# Reading a Nanobody Interface, Swap by Swap

The target is a DUF3768 domain-containing protein from Hyphomicrobiales.

Target sequence: MVLSQSSDHQRKIAILNDAFRSTFLCGSVCVTAGVHLLGNGFVKAALLAVRDFDRFEDANDPYDEHDFGSLVVLERKLFWKIDYYDPSMTHGSEDPANGEITRRVLTVMLAEEY

Starting nanobody, numbered sequentially along the chain: EVQLVESGGGLVQPGGSLRLSCAASGGTLSSSLVGWFRQAPGKEREFVAAIDTSSGLAAYADSVKGRFTISADNSKNTAYLQMNSLKPEDTAVYYCAKLLTNDGNDWGQGTLVTVSS

Here is the predicted structure of the unmutated complex.
Amino acid sequence: MVLSQSSDHQRKIAILNDAFRSTFLCGSVCVTAGVHLLGNGFVKAALLAVRDFDRFEDANDPYDEHDFGSLVVLERKLFWKIDYYDPSMTHGSEDPANGEITRRVLTVMLAEEY
Amino acid sequence: EVQLVESGGGLVQPGGSLRLSCAASGGTLSSSLVGWFRQAPGKEREFVAAIDTSSGLAAYADSVKGRFTISADNSKNTAYLQMNSLKPEDTAVYYCAKLLTNDGNDWGQGTLVTVSS
């Protein structure tokens, strides 16, 4: 079922975020030091779970942009988040629906690091 | 698990057009996110376009905006990529994918597009 939003712009942002998150293409993916220290097996499991994430709810996705989520991997609570930067990586993007001026970074972190 | 088969690739002159098809079997493309990606020789696979098949809303890589159109026909279980005003830099293997499936993504095996005079 398609939810009609006030803005096609917000839904285009979600499409771009979902495509990036599900493929890890056309953006940067990183994990925090805390996640890294849990070991390579944990990191691989966390990244796979983030790729498959689909539980967007009003409490954690109020603007329907699909840019944040929480999940449990091997009994550890994690957050993931997509941030939008300008091409110089010094400021936020002026328009996340415009890929020419946007650099996407996905970060996976422990819930206690957020 | 959905099997995806791309077709419609080939050799075309600069400025020409091609229409790629992505036919699904073993599952449906309806109510899903379907994307086209491409990989040129020596380069990483890159995003081209995606469509939410429920709403019909689409997003595009900037390099193809205004020239390419993604669409879907849920009754034929097929997605399309109409490519106009083709340039040599569009030369690549084009892959379709059903994104955000219950076990990751389903990918087709690709169709080659060569844009050359």

Every structure and every verdict below is computed by structure prediction; nothing here has been measured.

## Ser55Gly

Problem: Would you expect Ser55Gly, in CDR2, to destabilise the binder–target complex?

Solution: No, predicted stability likely stays about the same. Ser55 has no lasting contact with the target, and neither does Gly55. Removing a small side chain that does no work at the interface plausibly costs little. The swap is not kept, so the starting design remains the one to beat.

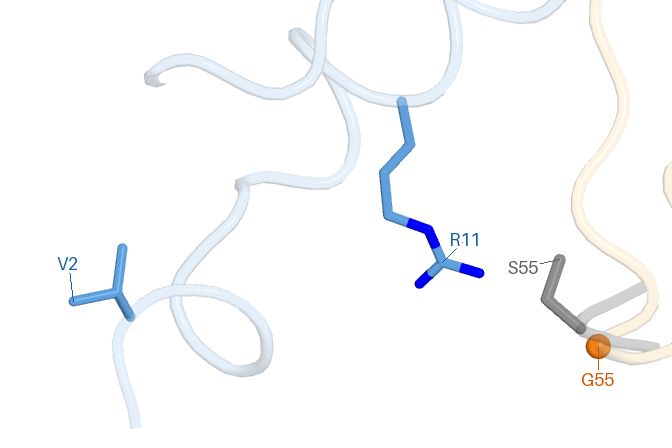
Close-up of Ser55Gly, with the old side chain in gray, the new one in orange and target residues Val2 and Arg11 in blue. Each close-up shows one of several predicted models, with close polar atoms joined by dashes; some don't hold up in repeat predictions, and the text doesn't count them.

## Ser54Asp/Leu57Gln

Problem: Would ordering Ser54Asp/Leu57Gln, both in CDR2, give me a better binder than I have now?

Solution: No, a much worse binder is predicted. Ser54 makes no lasting contact, but Leu57 lies against the target's Asp8, Arg11 and Ile15. The new model is too uncertain for its contacts to be read. Polar Gln57 may be a poor replacement for a greasy side chain beside Ile15, though the two swaps came together and can't be separated. Neither is kept.

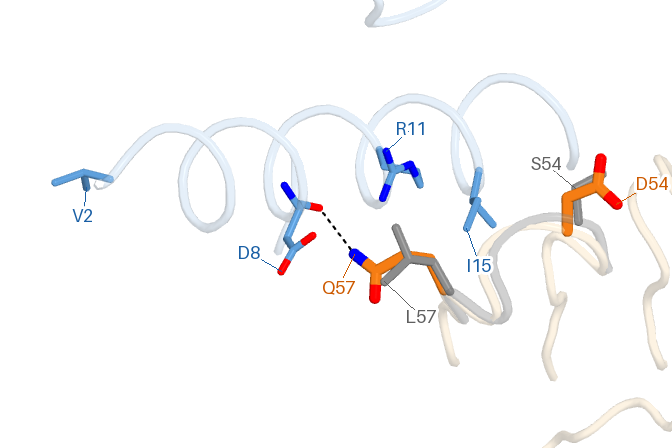
Close-up of Leu57Gln and Ser54Asp, with target residues Val2, Asp8, Arg11 and Ile15.

## Asp103Asn/Asn105Val

Problem: Could you give me your best estimate of whether Asp103Asn/Asn105Val, in CDR3, strengthens, weakens or preserves binding to the target?

Solution: Strengthens, by this computed estimate. Asp103 only brushes the target's Asp52; Asn103 grazes Arg51 and Asp52. The side chain of Asn105 hydrogen-bonds to the backbone of the target's Ser22, while Val105 gives that up and nestles against Ser22 and Thr23. Elsewhere, the binder's Trp107 gains contact with Leu25, and its Asp62 loses a hydrogen bond to the backbone of Glu100. One likely factor is that Asn103 removes a negative charge facing the target's Asp52. Both swaps are carried forward in the new best design so far.

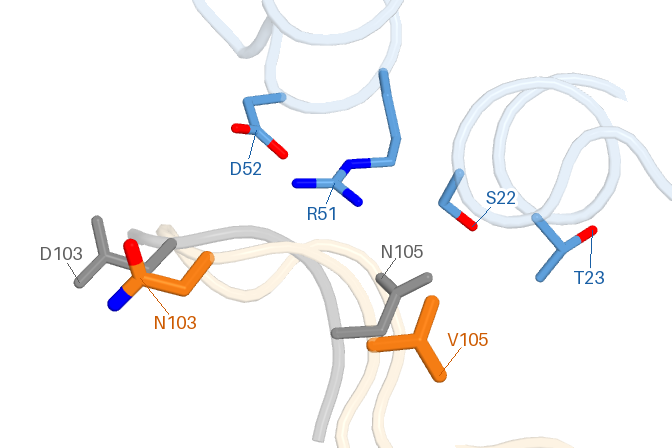
Close-up of Asn105Val and Asp103Asn, with target residues Ser22, Thr23, Arg51 and Asp52.

## Asn102Lys

Problem: Does Asn102Lys, in CDR3, weaken or strengthen binding to the target?

Solution: It strengthens binding, according to the prediction. Asn102 lightly touches the target's Asp52, and Lys102 lightly touches Arg51 and Asp52. Next door, the backbone of the binder's Asn103 gains a hydrogen bond to Arg51, while the backbone of Gly104 loses one to Asp52. A positive charge near the acidic Asp52 is a plausible source of the gain. Lys102 is carried forward.

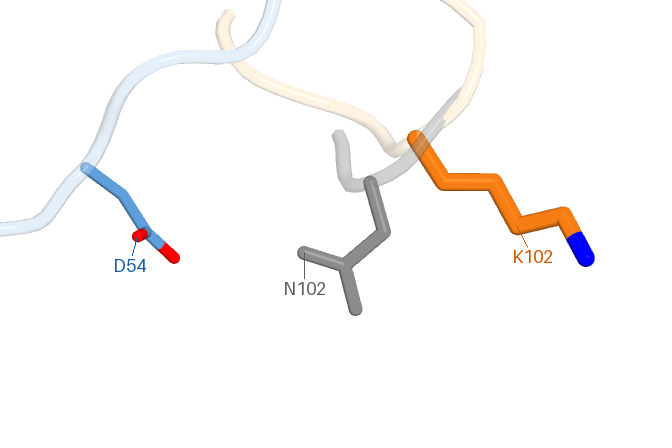
Close-up of Asn102Lys, with target residue Asp54.

## Ala50Arg/Leu99Arg/Gly104Ser

Problem: Is the Ala50Arg/Leu99Arg/Gly104Ser variant, with one swap in CDR2 and two in CDR3, better than, worse than or the same as the best design so far?

Solution: Much worse, as predicted. Before the change, Ala50 sits lightly near the target's Ile15, Leu99 rests on Ala19, and Gly104 skims Ser22, Arg51 and Asp52. Afterwards the placement is too doubtful to interpret. Large, charged arginines probably suit the small, greasy surroundings of Ile15 and Ala19 badly, but the three effects are tangled. None is kept.

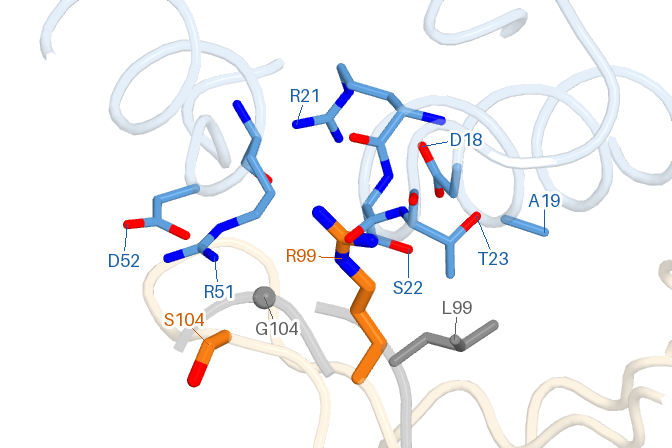
Close-up of Leu99Arg and Gly104Ser, laid onto the earlier design's pose, with target residues Asp18, Ala19, Arg21, Ser22, Thr23, Arg51 and Asp52.

## Gly104Asp

Problem: Would you expect Gly104Asp, in CDR3, to destabilise the binder–target complex?

Solution: Yes, the complex is likely destabilised, in the model's view. Gly104 makes only slight contact with the target's Ser22, Arg51 and Asp52. Asp104 forms a salt bridge with Arg51, and the neighbouring Asn103 moves its backbone hydrogen bond from Arg51 to Asp52. An attractive new contact thus comes with a poorer prediction. Perhaps any side chain is unwelcome here, and an acid also sits close to the target's Asp52. Gly104 stays.

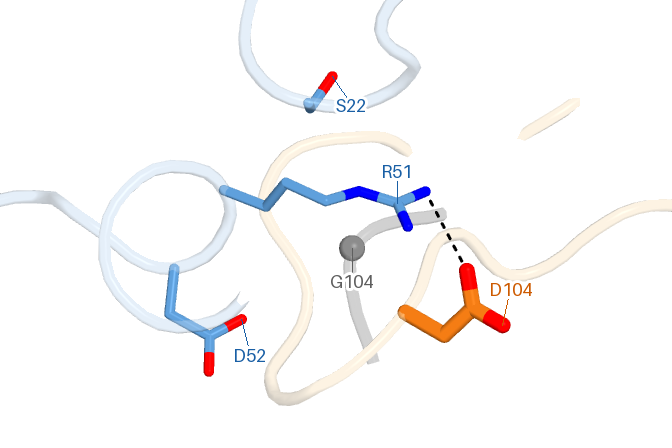
Close-up of Gly104Asp, with target residues Ser22, Arg51 and Asp52.

## Leu57Ile/Leu100Val

Problem: Would ordering Leu57Ile/Leu100Val, in CDR2 and CDR3, give me a better binder than I have now?

Solution: Yes, a better binder is predicted. Leu57 lies against the target's Asp8, Arg11, Lys12 and Ile15; Ile57 keeps all but Ile15. Position 100 rests on Asp18 both before and after. The backbone of Gly104 regains its hydrogen bond to the target's Asp52. Both swaps preserve greasy character, but the contacts don't show which one helps, or why. Both are carried forward.

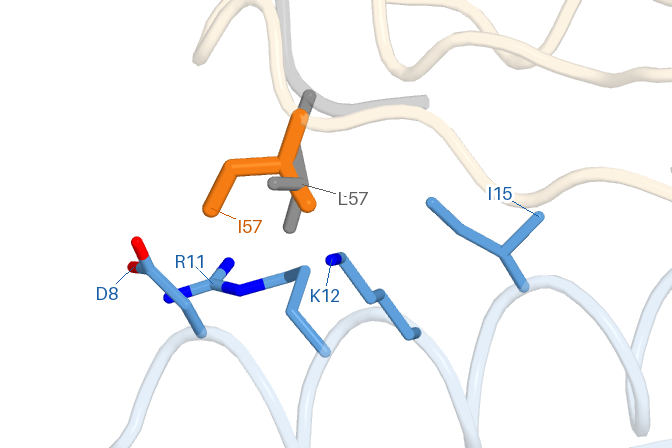
Close-up of Leu57Ile, with target residues Asp8, Arg11, Lys12 and Ile15.

## Val34Met/Asp52Gln/Thr101Asn

Problem: Could you give me your best estimate of whether Val34Met/Asp52Gln/Thr101Asn, one swap in each CDR, strengthens, weakens or preserves binding to the target?

Solution: Strengthens, by this modelled estimate. Position 34 has no lasting target contact with either residue. The binder's Asp52 lightly touches the target's Arg11 and Ile15; Gln52 touches only Ile15. Position 101 grazes the target's Asp52 throughout. Ile57 regains Ile15, but Asn103 loses its backbone hydrogen bond to Arg51, and Val105 loses Thr23. These mixed changes do not explain the improvement. All three swaps are carried forward.

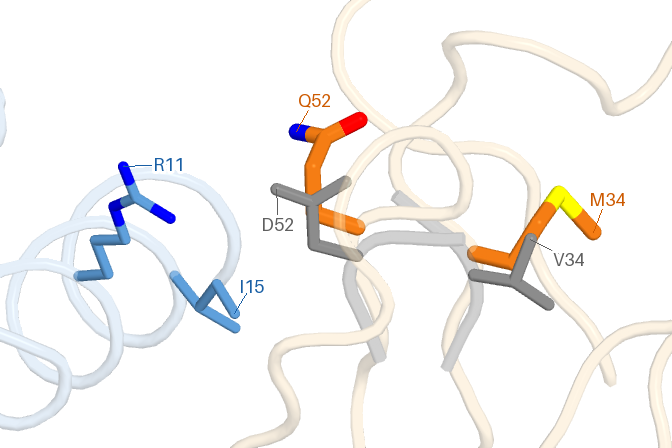
Close-up of Asp52Gln and Val34Met, with target residues Arg11 and Ile15.

## Val100Leu/Val105Thr

Problem: Does Val100Leu/Val105Thr, in CDR3, weaken or strengthen binding to the target?

Solution: The prediction says it weakens. Leu100 rests on the target's Asp18 just as Val100 does. Val105 sits against Ser22, whereas the side chain of Thr105 hydrogen-bonds to that residue's backbone and leans on Thr23. The added hydrogen bond evidently doesn't rescue the pair, perhaps because threonine is less greasy than valine. Both valines stay.

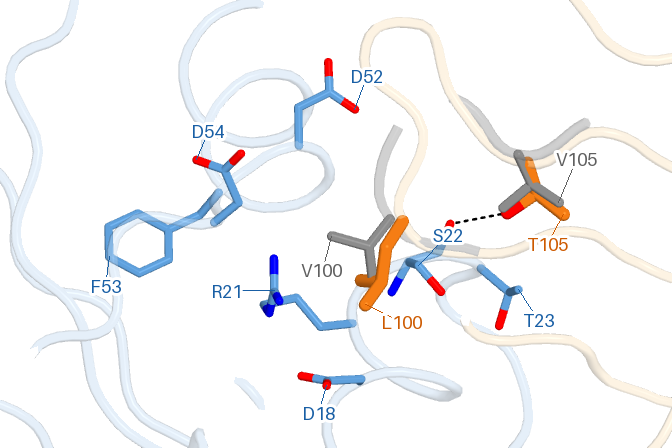
Close-up of Val100Leu and Val105Thr, with target residues Asp18, Arg21, Ser22, Thr23, Asp52, Phe53 and Asp54.

## Leu33Tyr/Ile57Tyr/Ala59Ile

Problem: Is the Leu33Tyr/Ile57Tyr/Ala59Ile variant, with one swap in CDR1 and two in CDR2, better than, worse than or the same as the best design so far?

Solution: Much worse, on the computed ranking. Tyr33 keeps the target's Ile15 but loses Asp18. Tyr57 keeps Arg11 and Ile15 and adds a side-chain hydrogen bond to the backbone of Asp8. Ile59 still covers Lys12, Ile15 and Leu16. The binder's Gln52 and Ser55 gain hydrogen bonds to Arg11, and Asp62 gains one to Asn98. Yet Phe37 loses Thr23 and Leu25, and Phe47 loses Ala19. The extra bulk may disturb this framework packing. None of the three is kept.

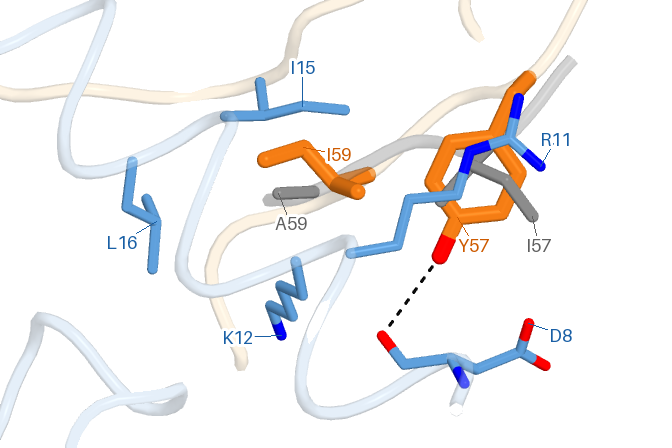
Close-up of Ile57Tyr and Ala59Ile, with target residues Asp8, Arg11, Lys12, Ile15 and Leu16.

## Gln52Leu/Lys102Arg/Val105Leu

Problem: Would you expect Gln52Leu/Lys102Arg/Val105Leu, in CDR2 and CDR3, to destabilise the binder–target complex?

Solution: Yes, the complex is likely destabilised, and heavily, by prediction. Leu52 settles firmly on the target's Ile15, which Gln52 only brushes, but Ile57 loses that same residue. Arg102 lightly touches Asp52 and Asp54 where Lys102 touches Asp52 alone. Leu105 trades Ser22 for Thr23. Leu99 gains Ser22 and the backbone of Val100 hydrogen-bonds to it, while Gly104 loses its backbone hydrogen bond to Asp52. Leucine's larger size at 105 may contribute, but the trio can't be untangled. None is kept.

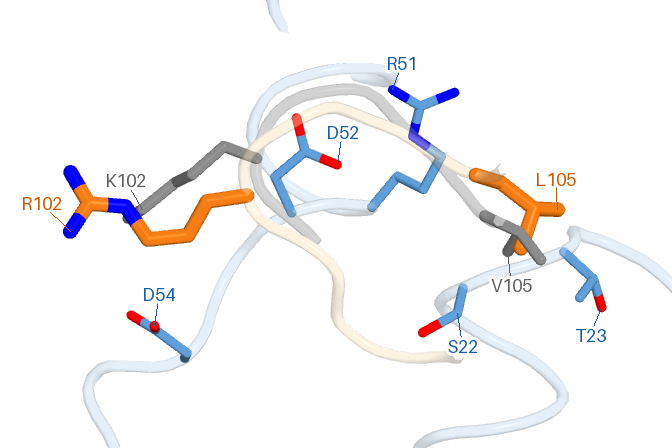
Close-up of Val105Leu and Lys102Arg, with target residues Ser22, Thr23, Arg51, Asp52 and Asp54.

## Ile57Asn/Val100Pro/Asn103Thr

Problem: Would ordering Ile57Asn/Val100Pro/Asn103Thr, in CDR2 and CDR3, give me a better binder than I have now?

Solution: No, a far worse binder is expected. Asn57 hydrogen-bonds to the target's Arg11 but gives up Asp8 and Ile15. Pro100 loses Val100's contact with Asp18. Thr103 grazes only Arg51, where Asn103 also reaches Asp52, and the Gly104 backbone loses its hydrogen bond to Asp52. Trading a greasy side chain for a polar one beside Ile15 is a probable cost, shared with the other swaps. All three are dropped.

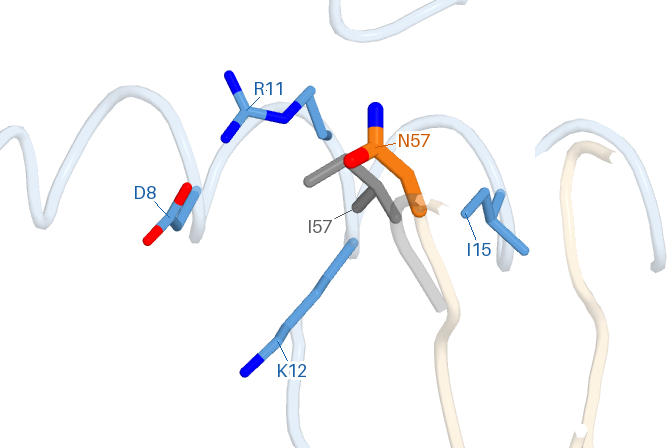
Close-up of Ile57Asn, with target residues Asp8, Arg11, Lys12 and Ile15.

## Ala58Glu/Gly104Arg

Problem: Could you give me your best estimate of whether Ala58Glu/Gly104Arg, in CDR2 and CDR3, strengthens, weakens or preserves binding to the target?

Solution: Weakens, and by a lot, in this predicted estimate. Position 58 lightly touches the target's Lys12 and Ile15 before and after, so an acid near Lys12 brings no visible new contact. Gly104 hydrogen-bonds through its backbone to the target's Asp52; Arg104 merely grazes it. The bulk of arginine may be what disrupts that bond. Neither swap is kept.

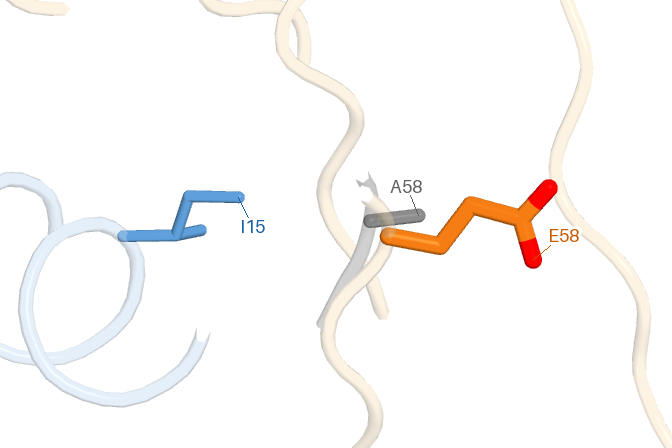
Close-up of Ala58Glu, with target residue Ile15.

## Val100Pro/Asn101Gly/Val105Asn

Problem: Does Val100Pro/Asn101Gly/Val105Asn, all in CDR3, weaken or strengthen binding to the target?

Solution: It weakens binding greatly, the model suggests. Pro100 leaves the target's Asp18 for Asp52. Position 101 grazes Asp52 either way. Asn105 replaces valine's packing against Ser22 with a side-chain hydrogen bond to that residue's backbone, and Gly104 loses its backbone hydrogen bond to Asp52. Proline's rigidity may unsettle the loop, though no single swap can be blamed. All three are dropped.

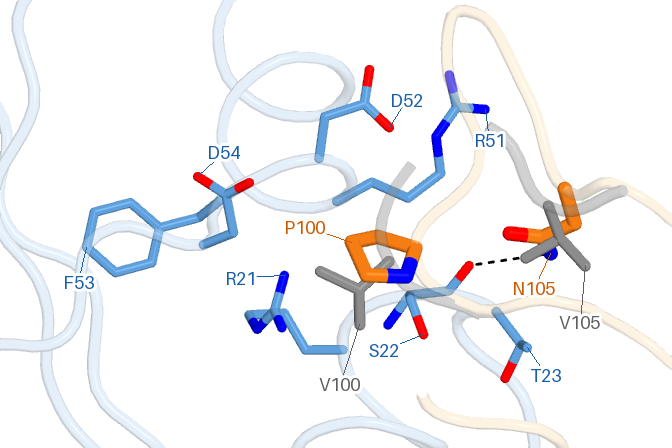
Close-up of Val100Pro and Val105Asn, with target residues Arg21, Ser22, Thr23, Arg51, Asp52, Phe53 and Asp54.

## Gly104Ser

Problem: Is the Gly104Ser variant, a single change in CDR3, better than, worse than or the same as the best design so far?

Solution: Much worse, by prediction. The backbone of Gly104 hydrogen-bonds to the target's Asp52, while Ser104 only skims that residue. Serine is small, so even a modest side chain seems to be too much here. With no other swap present, the predicted loss belongs to this one. Gly104 stays.

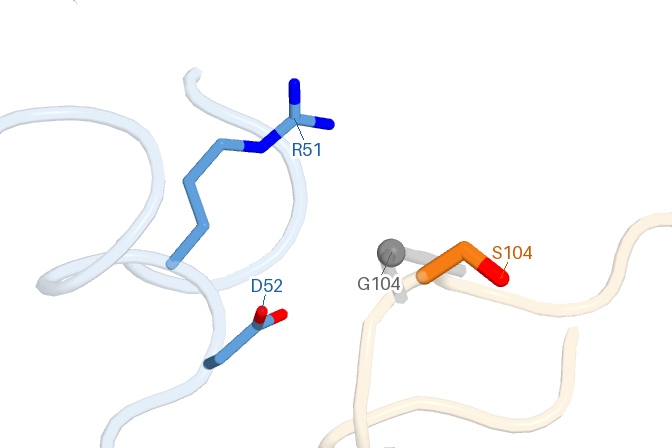
Close-up of Gly104Ser, with target residues Arg51 and Asp52.

## Val105Leu

Problem: Would you expect Val105Leu, in CDR3, to destabilise the binder–target complex?

Solution: Yes, the complex is likely destabilised, according to the model. Val105 sits against the target's Ser22; Leu105 shifts to Thr23, and the neighbouring Gly104 loses its backbone hydrogen bond to Asp52. Both residues are greasy, so leucine's greater size is the likelier problem. Val105 stays.

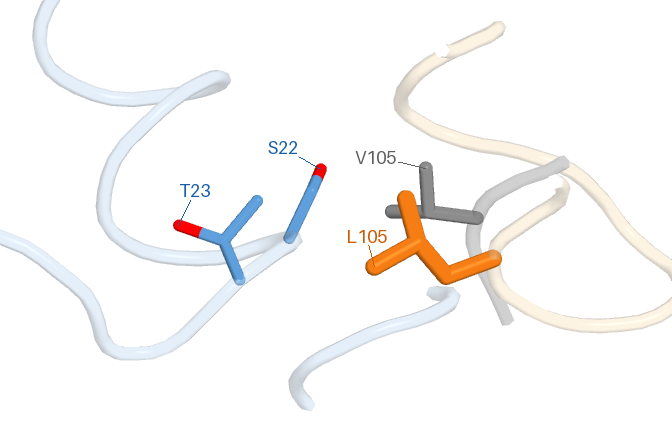
Close-up of Val105Leu, with target residues Ser22 and Thr23.

## Gln52Asp/Val100Gly

Problem: Would ordering Gln52Asp/Val100Gly, in CDR2 and CDR3, give me a better binder than I have now?

Solution: No, a worse binder is predicted. Asp52 of the binder forms a salt bridge with the target's Arg11, where Gln52 only brushes Ile15. Gly100 gives up Val100's contact with Asp18 and lightly touches Arg21 and Ser22. Losing a greasy side chain at 100 may outweigh the new charge pairing, but the pair leaves that unproven. Neither is kept.

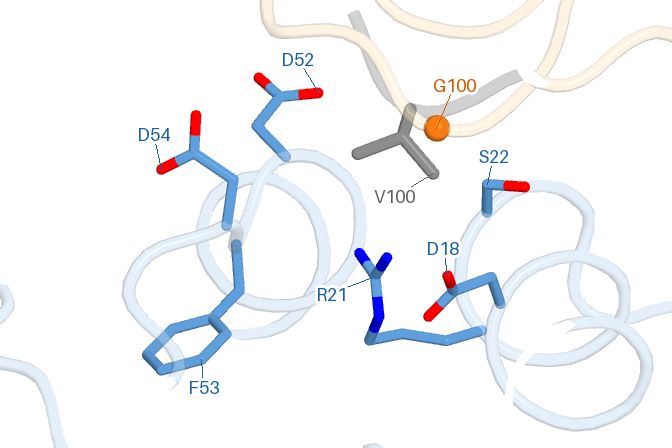
Close-up of Val100Gly, with target residues Asp18, Arg21, Ser22, Asp52, Phe53 and Asp54.

## Leu33Val/Ala59Gly/Asn101Pro

Problem: Could you give me your best estimate of whether Leu33Val/Ala59Gly/Asn101Pro, one swap in each CDR, strengthens, weakens or preserves binding to the target?

Solution: Weakens, severely, by this computed estimate. Leu33 rests on the target's Ile15 and Asp18, Ala59 covers Lys12, Ile15 and Leu16, and Asn101 grazes Asp52. The variant's placement is too unsure to say what replaces them. Trimming two greasy side chains may thin the packing around Ile15, but proline could matter as much. None is kept.

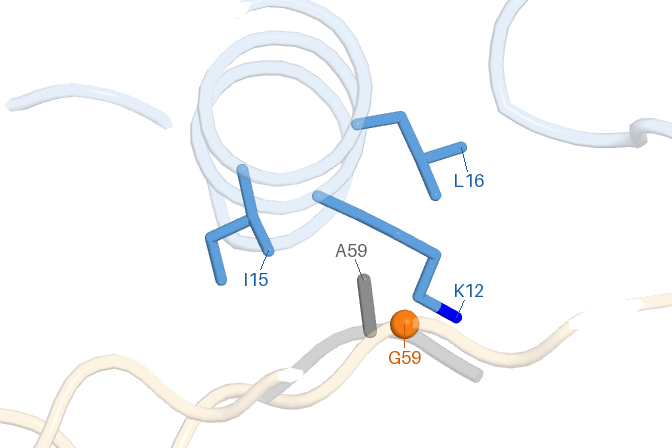
Close-up of Ala59Gly, with target residues Lys12, Ile15 and Leu16.

## Gly104Tyr/Val105Phe

Problem: Does Gly104Tyr/Val105Phe, in CDR3, weaken or strengthen binding to the target?

Solution: It weakens binding markedly, by prediction. Tyr104 has no lasting contact, so Gly104's backbone hydrogen bond to the target's Asp52 is gone. Phe105 moves from Ser22 to Thr23. Two bulky aromatic rings probably crowd a tight stretch, though their shares can't be divided. Neither is kept.

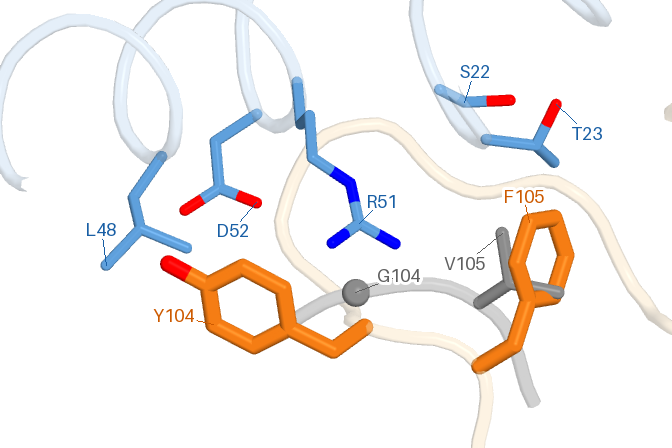
Close-up of Val105Phe and Gly104Tyr, with target residues Ser22, Thr23, Leu48, Arg51 and Asp52.

## The Best Design Overall

The best design overall is the one reached with Val34Met/Asp52Gln/Thr101Asn, which also carries Leu57Ile, Leu100Val, Asn102Lys, Asp103Asn and Asn105Val. It is predicted to be far better than the start.

Final nanobody: EVQLVESGGGLVQPGGSLRLSCAASGGTLSSSLMGWFRQAPGKEREFVAAIQTSSGIAAYADSVKGRFTISADNSKNTAYLQMNSLKPEDTAVYYCAKLVNKNGVDWGQGTLVTVSS

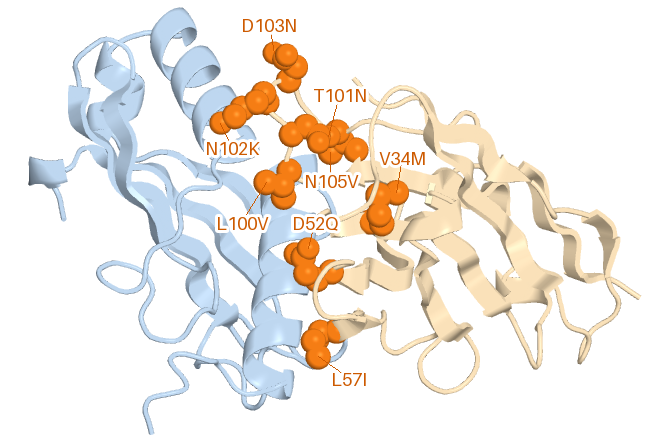
The whole final complex, with the target in pale blue, the binder in pale orange and the side chains that differ from the start as orange spheres.

## What This Target Wants from a Binder

The predictions favor a greasy patch over the target's Ile15, Leu16 and Ala19. Binder residues Leu33, Phe47, Ile57, Ala59 and Leu99 supply it. At 57, isoleucine arrives in an improved design, while glutamine, asparagine and tyrosine all appear in much poorer ones, always with companions. At 59, both larger isoleucine and smaller glycine sit in losing combinations, so alanine is the safe choice. Phe37, Arg45 and Trp107 border the target's Thr23 and Leu25, but no swap tests them, nor Phe47.

In CDR3, position 104 gives the firmest lesson: keep glycine. Serine and aspartate each do worse alone, and arginine and tyrosine do worse in company. Position 105 favors valine, small and greasy. Leucine alone is worse, and threonine, asparagine and phenylalanine fall in losing combinations. Valine also looks suitable at 100, where leucine, proline and glycine appear only in weaker combined designs.

Near the target's Asp52, lysine at 102 is favored by a clean single swap. Asparagine at 103 looks better than aspartate, though it arrived with Val105.

Avoid judging a swap by one attractive contact. New salt bridges and hydrogen bonds appear in several designs that are predicted to bind less well, often where greasy packing or the Gly104 backbone hydrogen bond is lost.